# Mutating a nanobody against a bacterial DUF3572 family protein

Target, a DUF3572 family protein or one domain of it: MMKKSPPISTDTARDIAISALTFLTVDEARLSRFLDVTGWTPATLVSPESRETILITALDHLMGAEDLLLTFAAAHGLDPEDVALAHRAVQGIGGFAGDTGG

Starting nanobody, numbered sequentially along its chain: EVQLVESGGGLVQAGDSLRLSCTASGRTSGIISTAWFRQAPGKEREFVSVIWRLLGVTDYADSVRGRFSISADSAKNTVYLQMNSLKPEDTAVYYCAVSGRLSVDLYRRPEGYDHWGQGTQVTVSS

This is the structural model for those sequences.
């Protein structure tokens, strides 16, 4: 039986997502892998129109790549469960009222 | 900790060119973006240009697009702003600033940047 983690605030989830995107883009190999998997262009990563979608995509990428997830979590003093909570918070906010592309 | 030093400012005539440098020292490995802002007397700091070196992306304020060019020399931890066809309205203190986060919505605003240089004066006489 797992202990429930406390709820994560929207602000904290966004901060973790921004950190994840930064982690993926500060290193050339991680950036190349991220762009290859997602099909995003570099310009999209800094576009205000894509802002919310790209944050969700960054966490999706970490959650699908255990090597990246564990490295990210260790580098930021997080447990992998904290990253999973942030991932669900940015996805599961049905009223996540970000701009849609374009 | 990161320290930024701007250089290359001065007094020039309209139509001249000038090249500003922003050299970063300290813990520079975490820098994601470098930007130039400027502040004319009595005005707010305004965005001039930004470079995301690893992304290979740059952007410019409309007022300088086509005249200014931003570039980086990673070996020297230096970002340059080449300013061509200078106009009296380009007169300002020019600041460089860096961010350690990929701020997708604040890069044109001073709030998107963590560290700032002291500024270098550019004066363009007519």
């Amino acid at each position: 039986m797992m202990k429930k983690s406390p709820p994560i605030s929207t602000d904290t989830a966004r901060d973790i997502a921004i950190s994840a995107l930064t982690f993926l883009t500060v290193d050339e190999a991680r950036l190349s892998r991220f762009l290859d998997v997602t099909g995003w262009t570099p310009a999209t990563l800094v576009s205000p129109e894509s802002r919310e979608t790209i944050l969700i995509t960054a966490l999706d990428h970490l959650m699908g790549a255990e090597d990246l997830l564990l490295t990210f979590a260790a580098a930021h003093g997080l447990d992998p469960e904290d990253v999973a909570l942030a991932h669900r918070a940015v996805q599961g906010i049905g009223g996540f009222a970000g701009d849609t592309g374009g | 900790e990161v320290q930024l030093v701007e250089s290359g400012g001065g007094l020039v005539q309209a139509g001249d060119s000038l090249r500003l440098s922003c050299t970063a020292s300290g813990r520079t490995s975490g820098i994601i973006s470098t930007a130039w802002f400027r502040q004319a007397p009595g005005k707010e700091r305004e965005f001039v240009s930004v470079i995301w070196r690893l992304l290979g992306v740059t952007d410019y304020a409309d007022s300088v697009r086509g005249r200014f060019s931003i570039s980086a020399d990673s070996a020297k931890n230096t970002v340059y702003l080449q300013m061509n066809s200078l106009k009296p309205e380009d007169t300002a203190v020019y600041y460089c600033a860096v961010s350690g986060r990929l701020s997708v919505d604040l890069y044109r605003r001073p709030e998107g940047y963590d560290h700032w240089g002291q500024g270098t004066q550019v004066t363009v006489s007519s």

Every structure and binding outcome here is a computational prediction, not a measurement.

## Step 1: V57->F + Y107->I

Binding with V57->F + Y107->I is predicted to worsen sharply. In the incumbent, here the starting design, CDR2's V57 rests against target P42, and CDR3's Y107 grazes target V46. The variant cannot be placed reliably on the target. Phenylalanine may crowd P42, but either mutation could be responsible, and neither is kept.

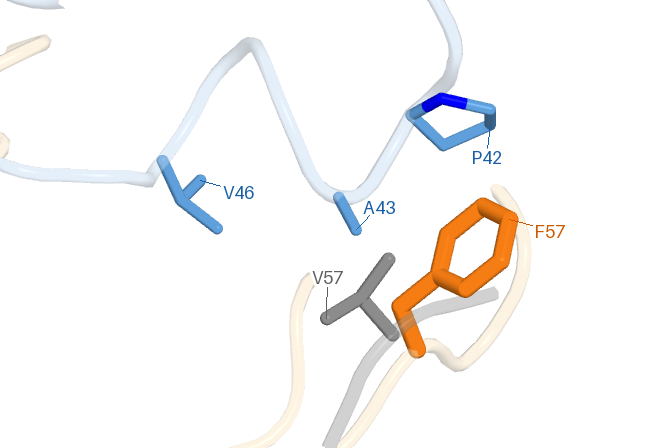
V57->F laid onto the incumbent's pose near target P42, A43 and V46, with the old side chain gray, the new one orange and target residues blue. Throughout, dashed lines are the polar contacts of just the one model drawn; the text follows the consensus of the predictions, so the two can differ.

## Step 2: L55->Q + V104->I

Let's talk about L55->Q + V104->I. The pair badly hurts predicted binding and is dropped. Binder L55, in CDR2, sits against target L31 and P42, while V104, in CDR3, meets target V46 and R51. No dependable complex emerges. Glutamine's polar amide seems a poor match for those hydrophobic partners, though the larger isoleucine may also contribute.

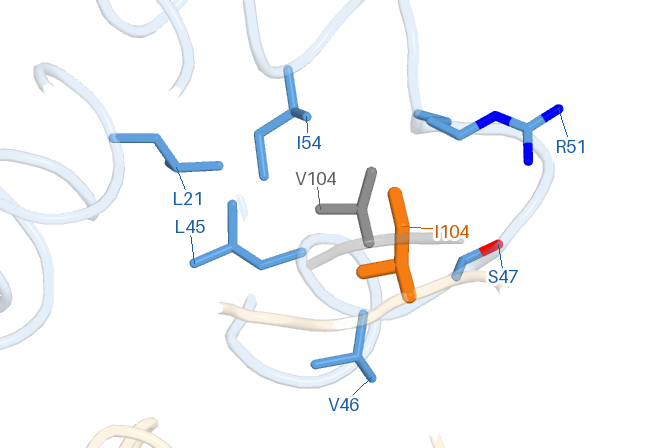
V104->I near target V46, S47 and R51.

## Step 3: L55->Y + V104->F

With L55->Y + V104->F, modelled binding weakens greatly. Aromatic rings replace the compact side chains facing target L31 and P42 on one side and V46 and R51 on the other. The binding mode becomes uncertain, perhaps because one or both rings do not fit. The incumbent stays.

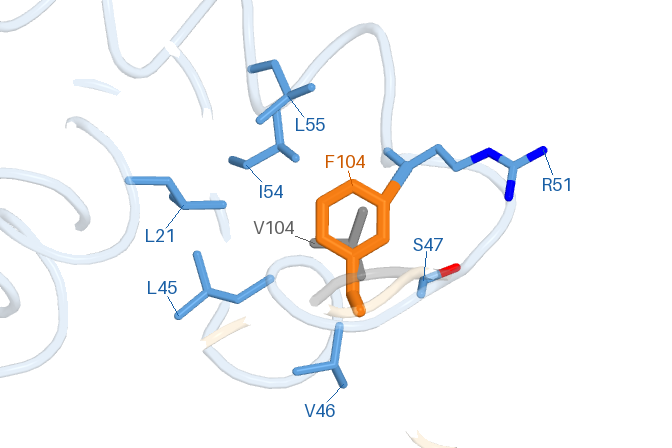
V104->F near target L21, V46 and R51.

## Step 4: L55->N + L102->M

Binding with L55->N + L102->M is computed to be far worse. The binder's CDR3 residue L102 lies against target L21 and T25 and makes a backbone hydrogen bond to T22. Methionine is longer and more flexible, while asparagine puts a polar group at the hydrophobic position 55. With no trustworthy structure to separate their effects, both are discarded.

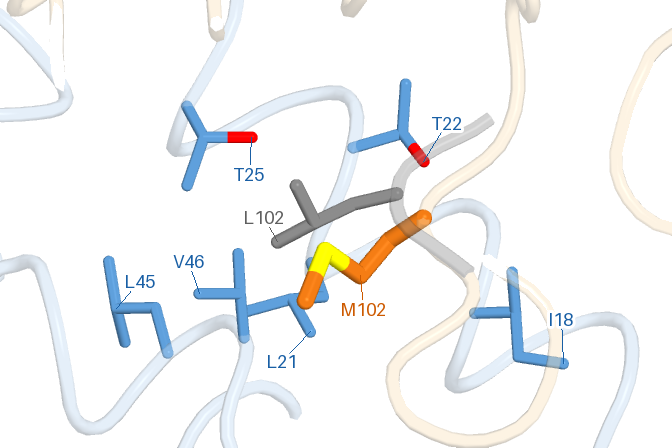
L102->M laid onto the incumbent's pose near target L21, T22 and T25.

## Step 5: L102->V

Let's talk about L102->V. It leaves predicted binding about the same. The shorter side chain loses target T25 but keeps L21 and the backbone hydrogen bond to T22, and binder V57 picks up target A43. The T25 contact appears dispensable here, but with no overall gain, leucine stays.

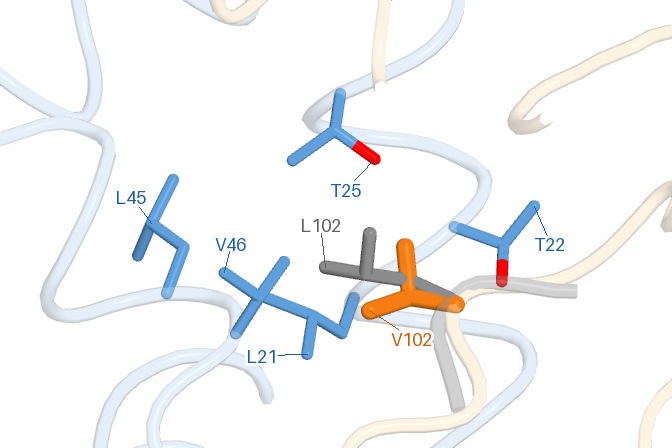
L102->V near target L21, T22 and T25.

## Step 6: V57->W + Y107->F

With V57->W + Y107->F, expected binding falls steeply. Binder position 107, at the edge of target V46, loses only a hydroxyl, whereas position 57 presents a double ring to target P42. The tryptophan is the likelier culprit, but the arrangement is too uncertain to confirm that. Neither mutation is retained.

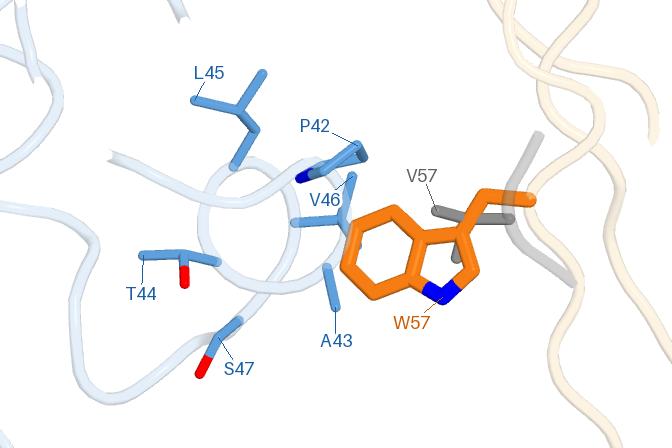
V57->W laid onto the incumbent's pose near target P42, A43 and V46.

## Step 7: L55->D + G100->T

Binding with L55->D + G100->T worsens drastically in the prediction. CDR3's G100 only brushes target T22, and threonine would restrict its backbone. Aspartate brings a charge to target L31 and P42, where shedding its water would probably be costly. The variant finds no convincing placement, so the cause stays open and the incumbent stands.

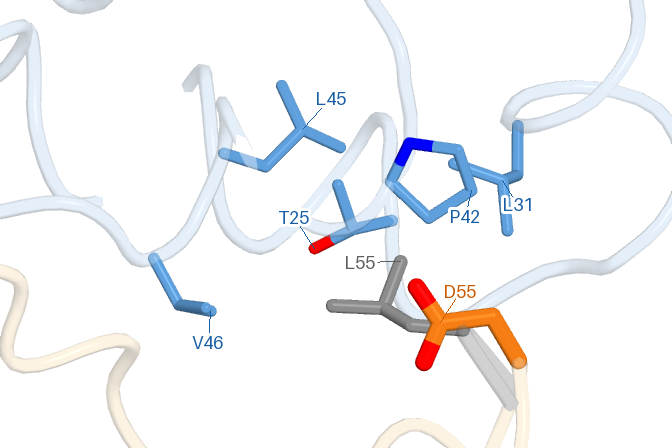
L55->D laid onto the incumbent's pose near target L31, P42 and L45.

## Step 8: L54->N + D105->E

Let's talk about L54->N + D105->E. The pair helps predicted binding and becomes the incumbent. In CDR2, L54 lies against target V26 and D27; asparagine instead hydrogen-bonds to the backbone of target T25 and V26. These residues end a helix, where exposed carbonyls can accept bonds from an amide.

In CDR3, D105 already leans on target R51 and forms a salt bridge with it. The longer glutamate keeps both interactions and adds a salt bridge to target R14. Either mutation could account for the gain.

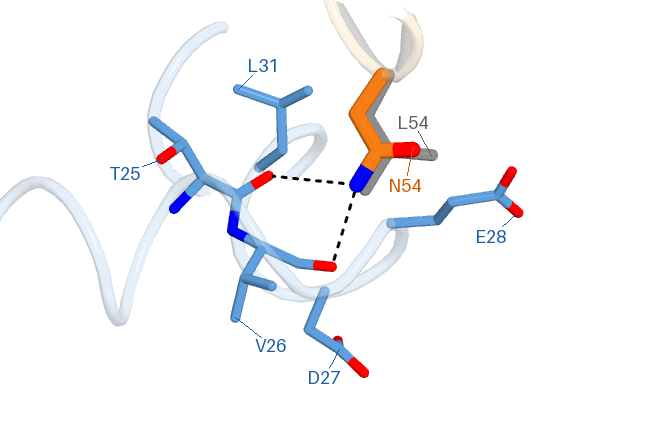
L54->N near target T25, V26 and D27.

## Step 9: S103->D

With S103->D, computed binding improves, and the mutation is carried forward. Serine at this CDR3 position has no consistent partner, while aspartate settles against target I18. Target R14 is nearby, so the negative charge may also help, although no salt bridge is seen from position 103.

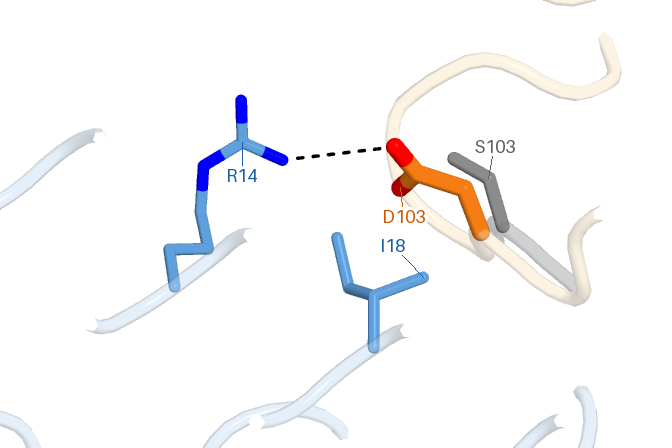
S103->D near target R14 and I18.

## Step 10: R101->H

Binding with R101->H is predicted to worsen. The CDR3 arginine forms a salt bridge with target D15, lies along I18 and hydrogen-bonds to S19. Histidine, shorter and mostly neutral, loses all three and merely skims target T22. Both reach and charge probably matter along this helix, and arginine stays.

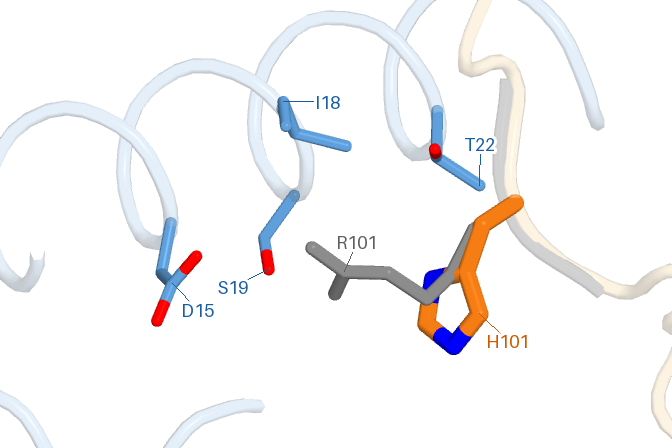
R101->H near target D15, I18, S19 and T22.

## Step 11: G100->L + Y107->K

Let's talk about G100->L + Y107->K. Together they help modelled binding, and both join the incumbent. Binder L100 is as marginal against target T22 as the glycine it replaces. Y107 only grazes target V46 and P48, whereas lysine hydrogen-bonds to the V46 backbone and lies against P48. Binder V104 also gains target S47 and P48.

Lysine suits this spot in principle, with a hydrocarbon stem for the proline and an amine for a backbone carbonyl. The contacts point toward it, but leucine could help by shaping CDR3, and neither is tested alone.

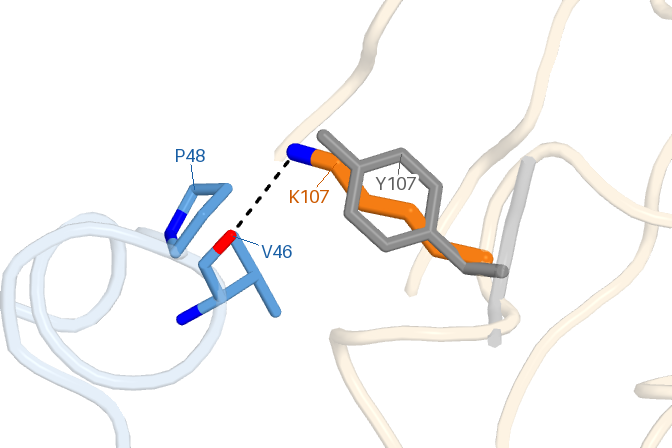
Y107->K near target V46 and P48.

## Step 12: S29->D + L55->W

With S29->D + L55->W, predicted binding weakens severely. CDR1's S29 makes only glancing contact with target V26, while binder L55 now nestles against target L31 and L45. The variant has no reliable bound structure. Tryptophan may be too large, or aspartate may be repelled by the target's acidic D27 and E28. Both are dropped.

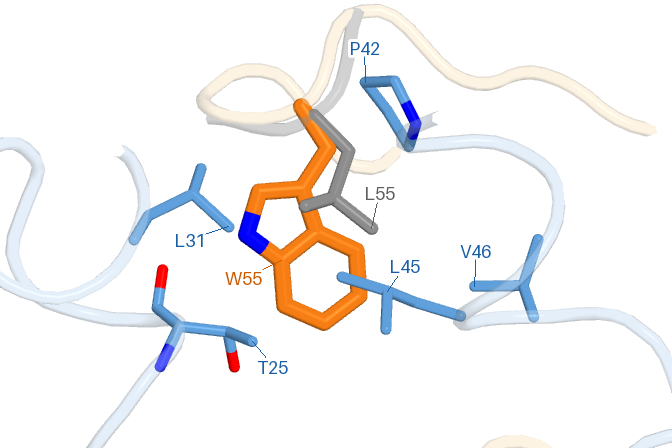
L55->W laid onto the incumbent's pose near target L31, P42 and L45.

## Step 13: L55->P

Binding with L55->P is expected to be much worse. The binder's leucine reaches target L31 and L45, and this mutation alone leaves the complex without a credible arrangement. Proline shortens that reach and constrains the CDR2 backbone. Along with the earlier paired mutations, this suggests a need for leucine's size and hydrophobicity, though only proline is tested in isolation. Leucine remains.

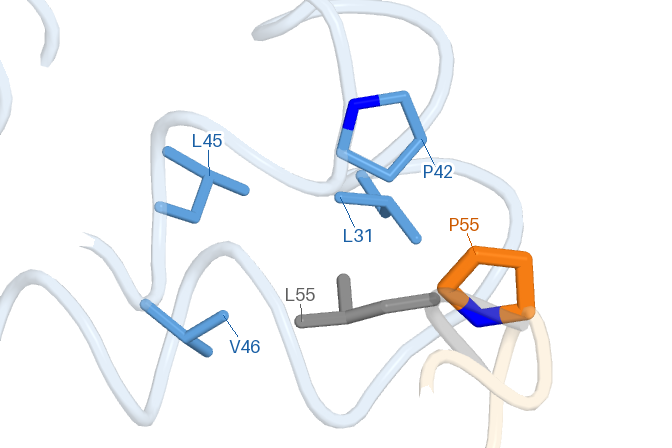
L55->P laid onto the incumbent's pose near target L31, P42 and L45.

## Step 14: G30->A + I32->T

Let's talk about G30->A + I32->T. This CDR1 pair hurts computed binding and is not kept. Position 30 skims target V26 both before and after. I32 presses against target T25 and V26, but the smaller, more polar threonine only brushes T22 and V26.

Elsewhere, binder R53 gains a hydrogen bond to the target's V26 backbone, binder V57 gains target V46, and binder V104 loses target S47. Reduced hydrophobic contact at position 32 is a plausible cause, though alanine may also strain the loop.

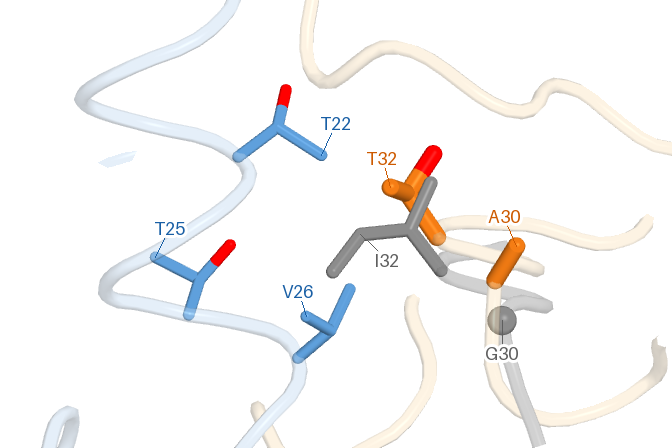
G30->A + I32->T near target T22, T25 and V26.

## Step 15: D103->N

With D103->N, modelled binding weakens. Asparagine is similar in shape but uncharged, and it loses target I18 for a faint contact with target R51. Binder L102 gains a backbone hydrogen bond to R51, but V104 loses target S47 and K107 loses its bond to the target's V46 backbone. Since both serine and asparagine fare worse, the charge may help position CDR3 near the target's arginines. Aspartate stays.

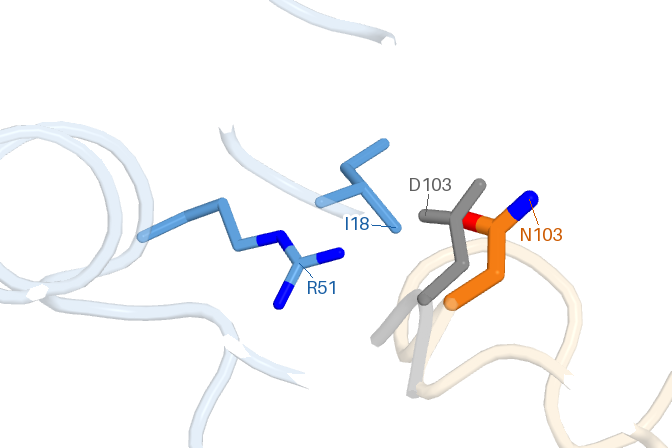
D103->N near target I18 and R51.

## Step 16: V57->A

Binding with V57->A holds roughly level in the prediction. Alanine gives up target P42 and just reaches V46, while binder I32 shifts from target T25 to T22. The P42 contact therefore seems to contribute little, and a smaller side chain is tolerated. The incumbent keeps valine.

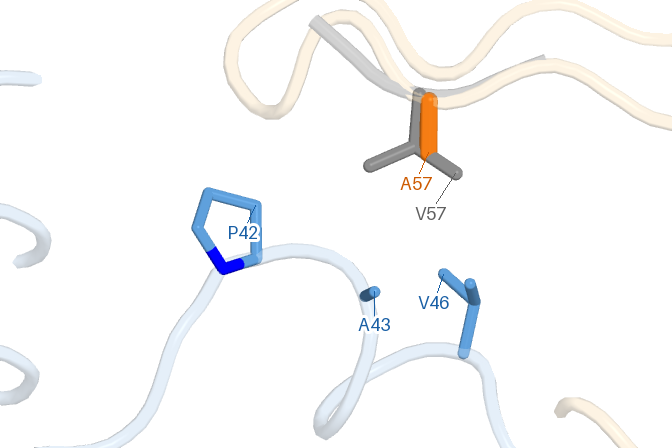
V57->A near target P42, A43 and V46.

## Step 17: L102->I

Let's talk about L102->I. It hurts predicted binding and is discarded. Isoleucine keeps target L21 and the backbone hydrogen bond to T22, and trades target T25 for V46. The contacts do not explain the decline: valine also loses T25 and also branches next to the backbone, yet is tolerated.

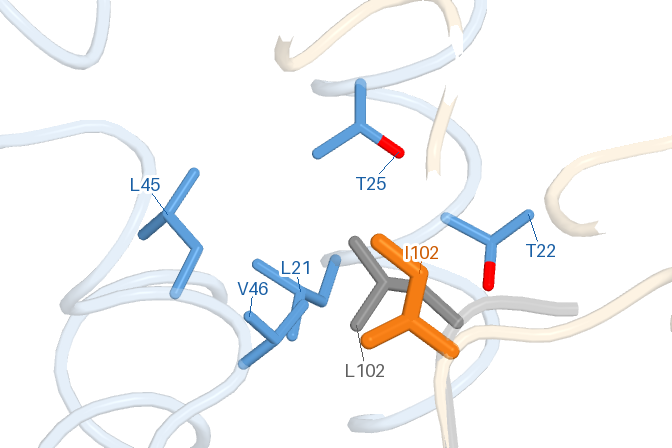
L102->I near target L21, T22, T25 and V46.

## The resulting design

The best design is the incumbent from step 11, carrying L54->N + G100->L + S103->D + D105->E + Y107->K. It is predicted to bind far better than the starting nanobody, with a confidently modelled interface.

Final sequence: EVQLVESGGGLVQAGDSLRLSCTASGRTSGIISTAWFRQAPGKEREFVSVIWRNLGVTDYADSVRGRFSISADSAKNTVYLQMNSLKPEDTAVYYCAVSLRLDVELKRRPEGYDHWGQGTQVTVSS

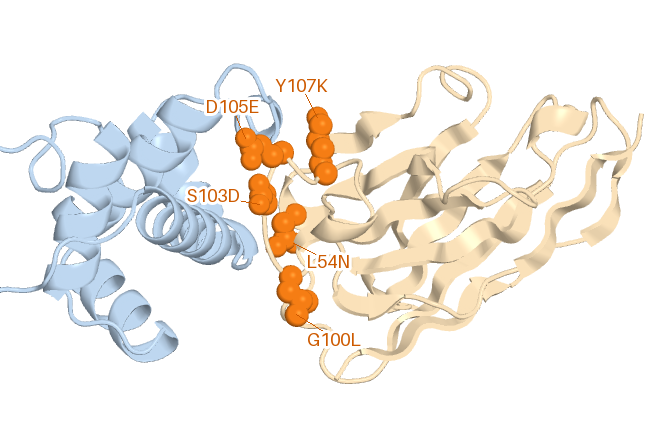
The whole final complex, with the target pale blue, the binder pale orange and side chains that differ from the start as orange spheres.

## What this target wants from a binder

The predictions favor compact hydrophobic side chains at the center. Binder L55 covers target L31 and L45, and every variant replacing it fares far worse. Binder I32 meets target T25 and V26, W52 meets V46, and V104 spans V46 to P48 and R51, though none of these three is changed alone. Binder position 102 takes leucine or valine against target L21, with a backbone hydrogen bond to T22.

Around that center, they favor matched polar groups. Binder R101 serves target D15, I18 and S19, and D103 sits at target I18. Binder E105 pairs with target R51, although its R14 salt bridge does not persist in the final model. Binder N54 bonds to the target backbone at T25 and V26, and K107 does so at V46. The support for N54, E105 and K107 comes from paired mutations, as does that for L100, which has little target contact.

In the binder, the predictions argue against proline at 55, histidine at 101, isoleucine at 102 and a neutral serine or asparagine at 103. Paired mutations also caution against polar or aromatic residues at 55, aromatic rings at 57, larger side chains at 104 and threonine at 32.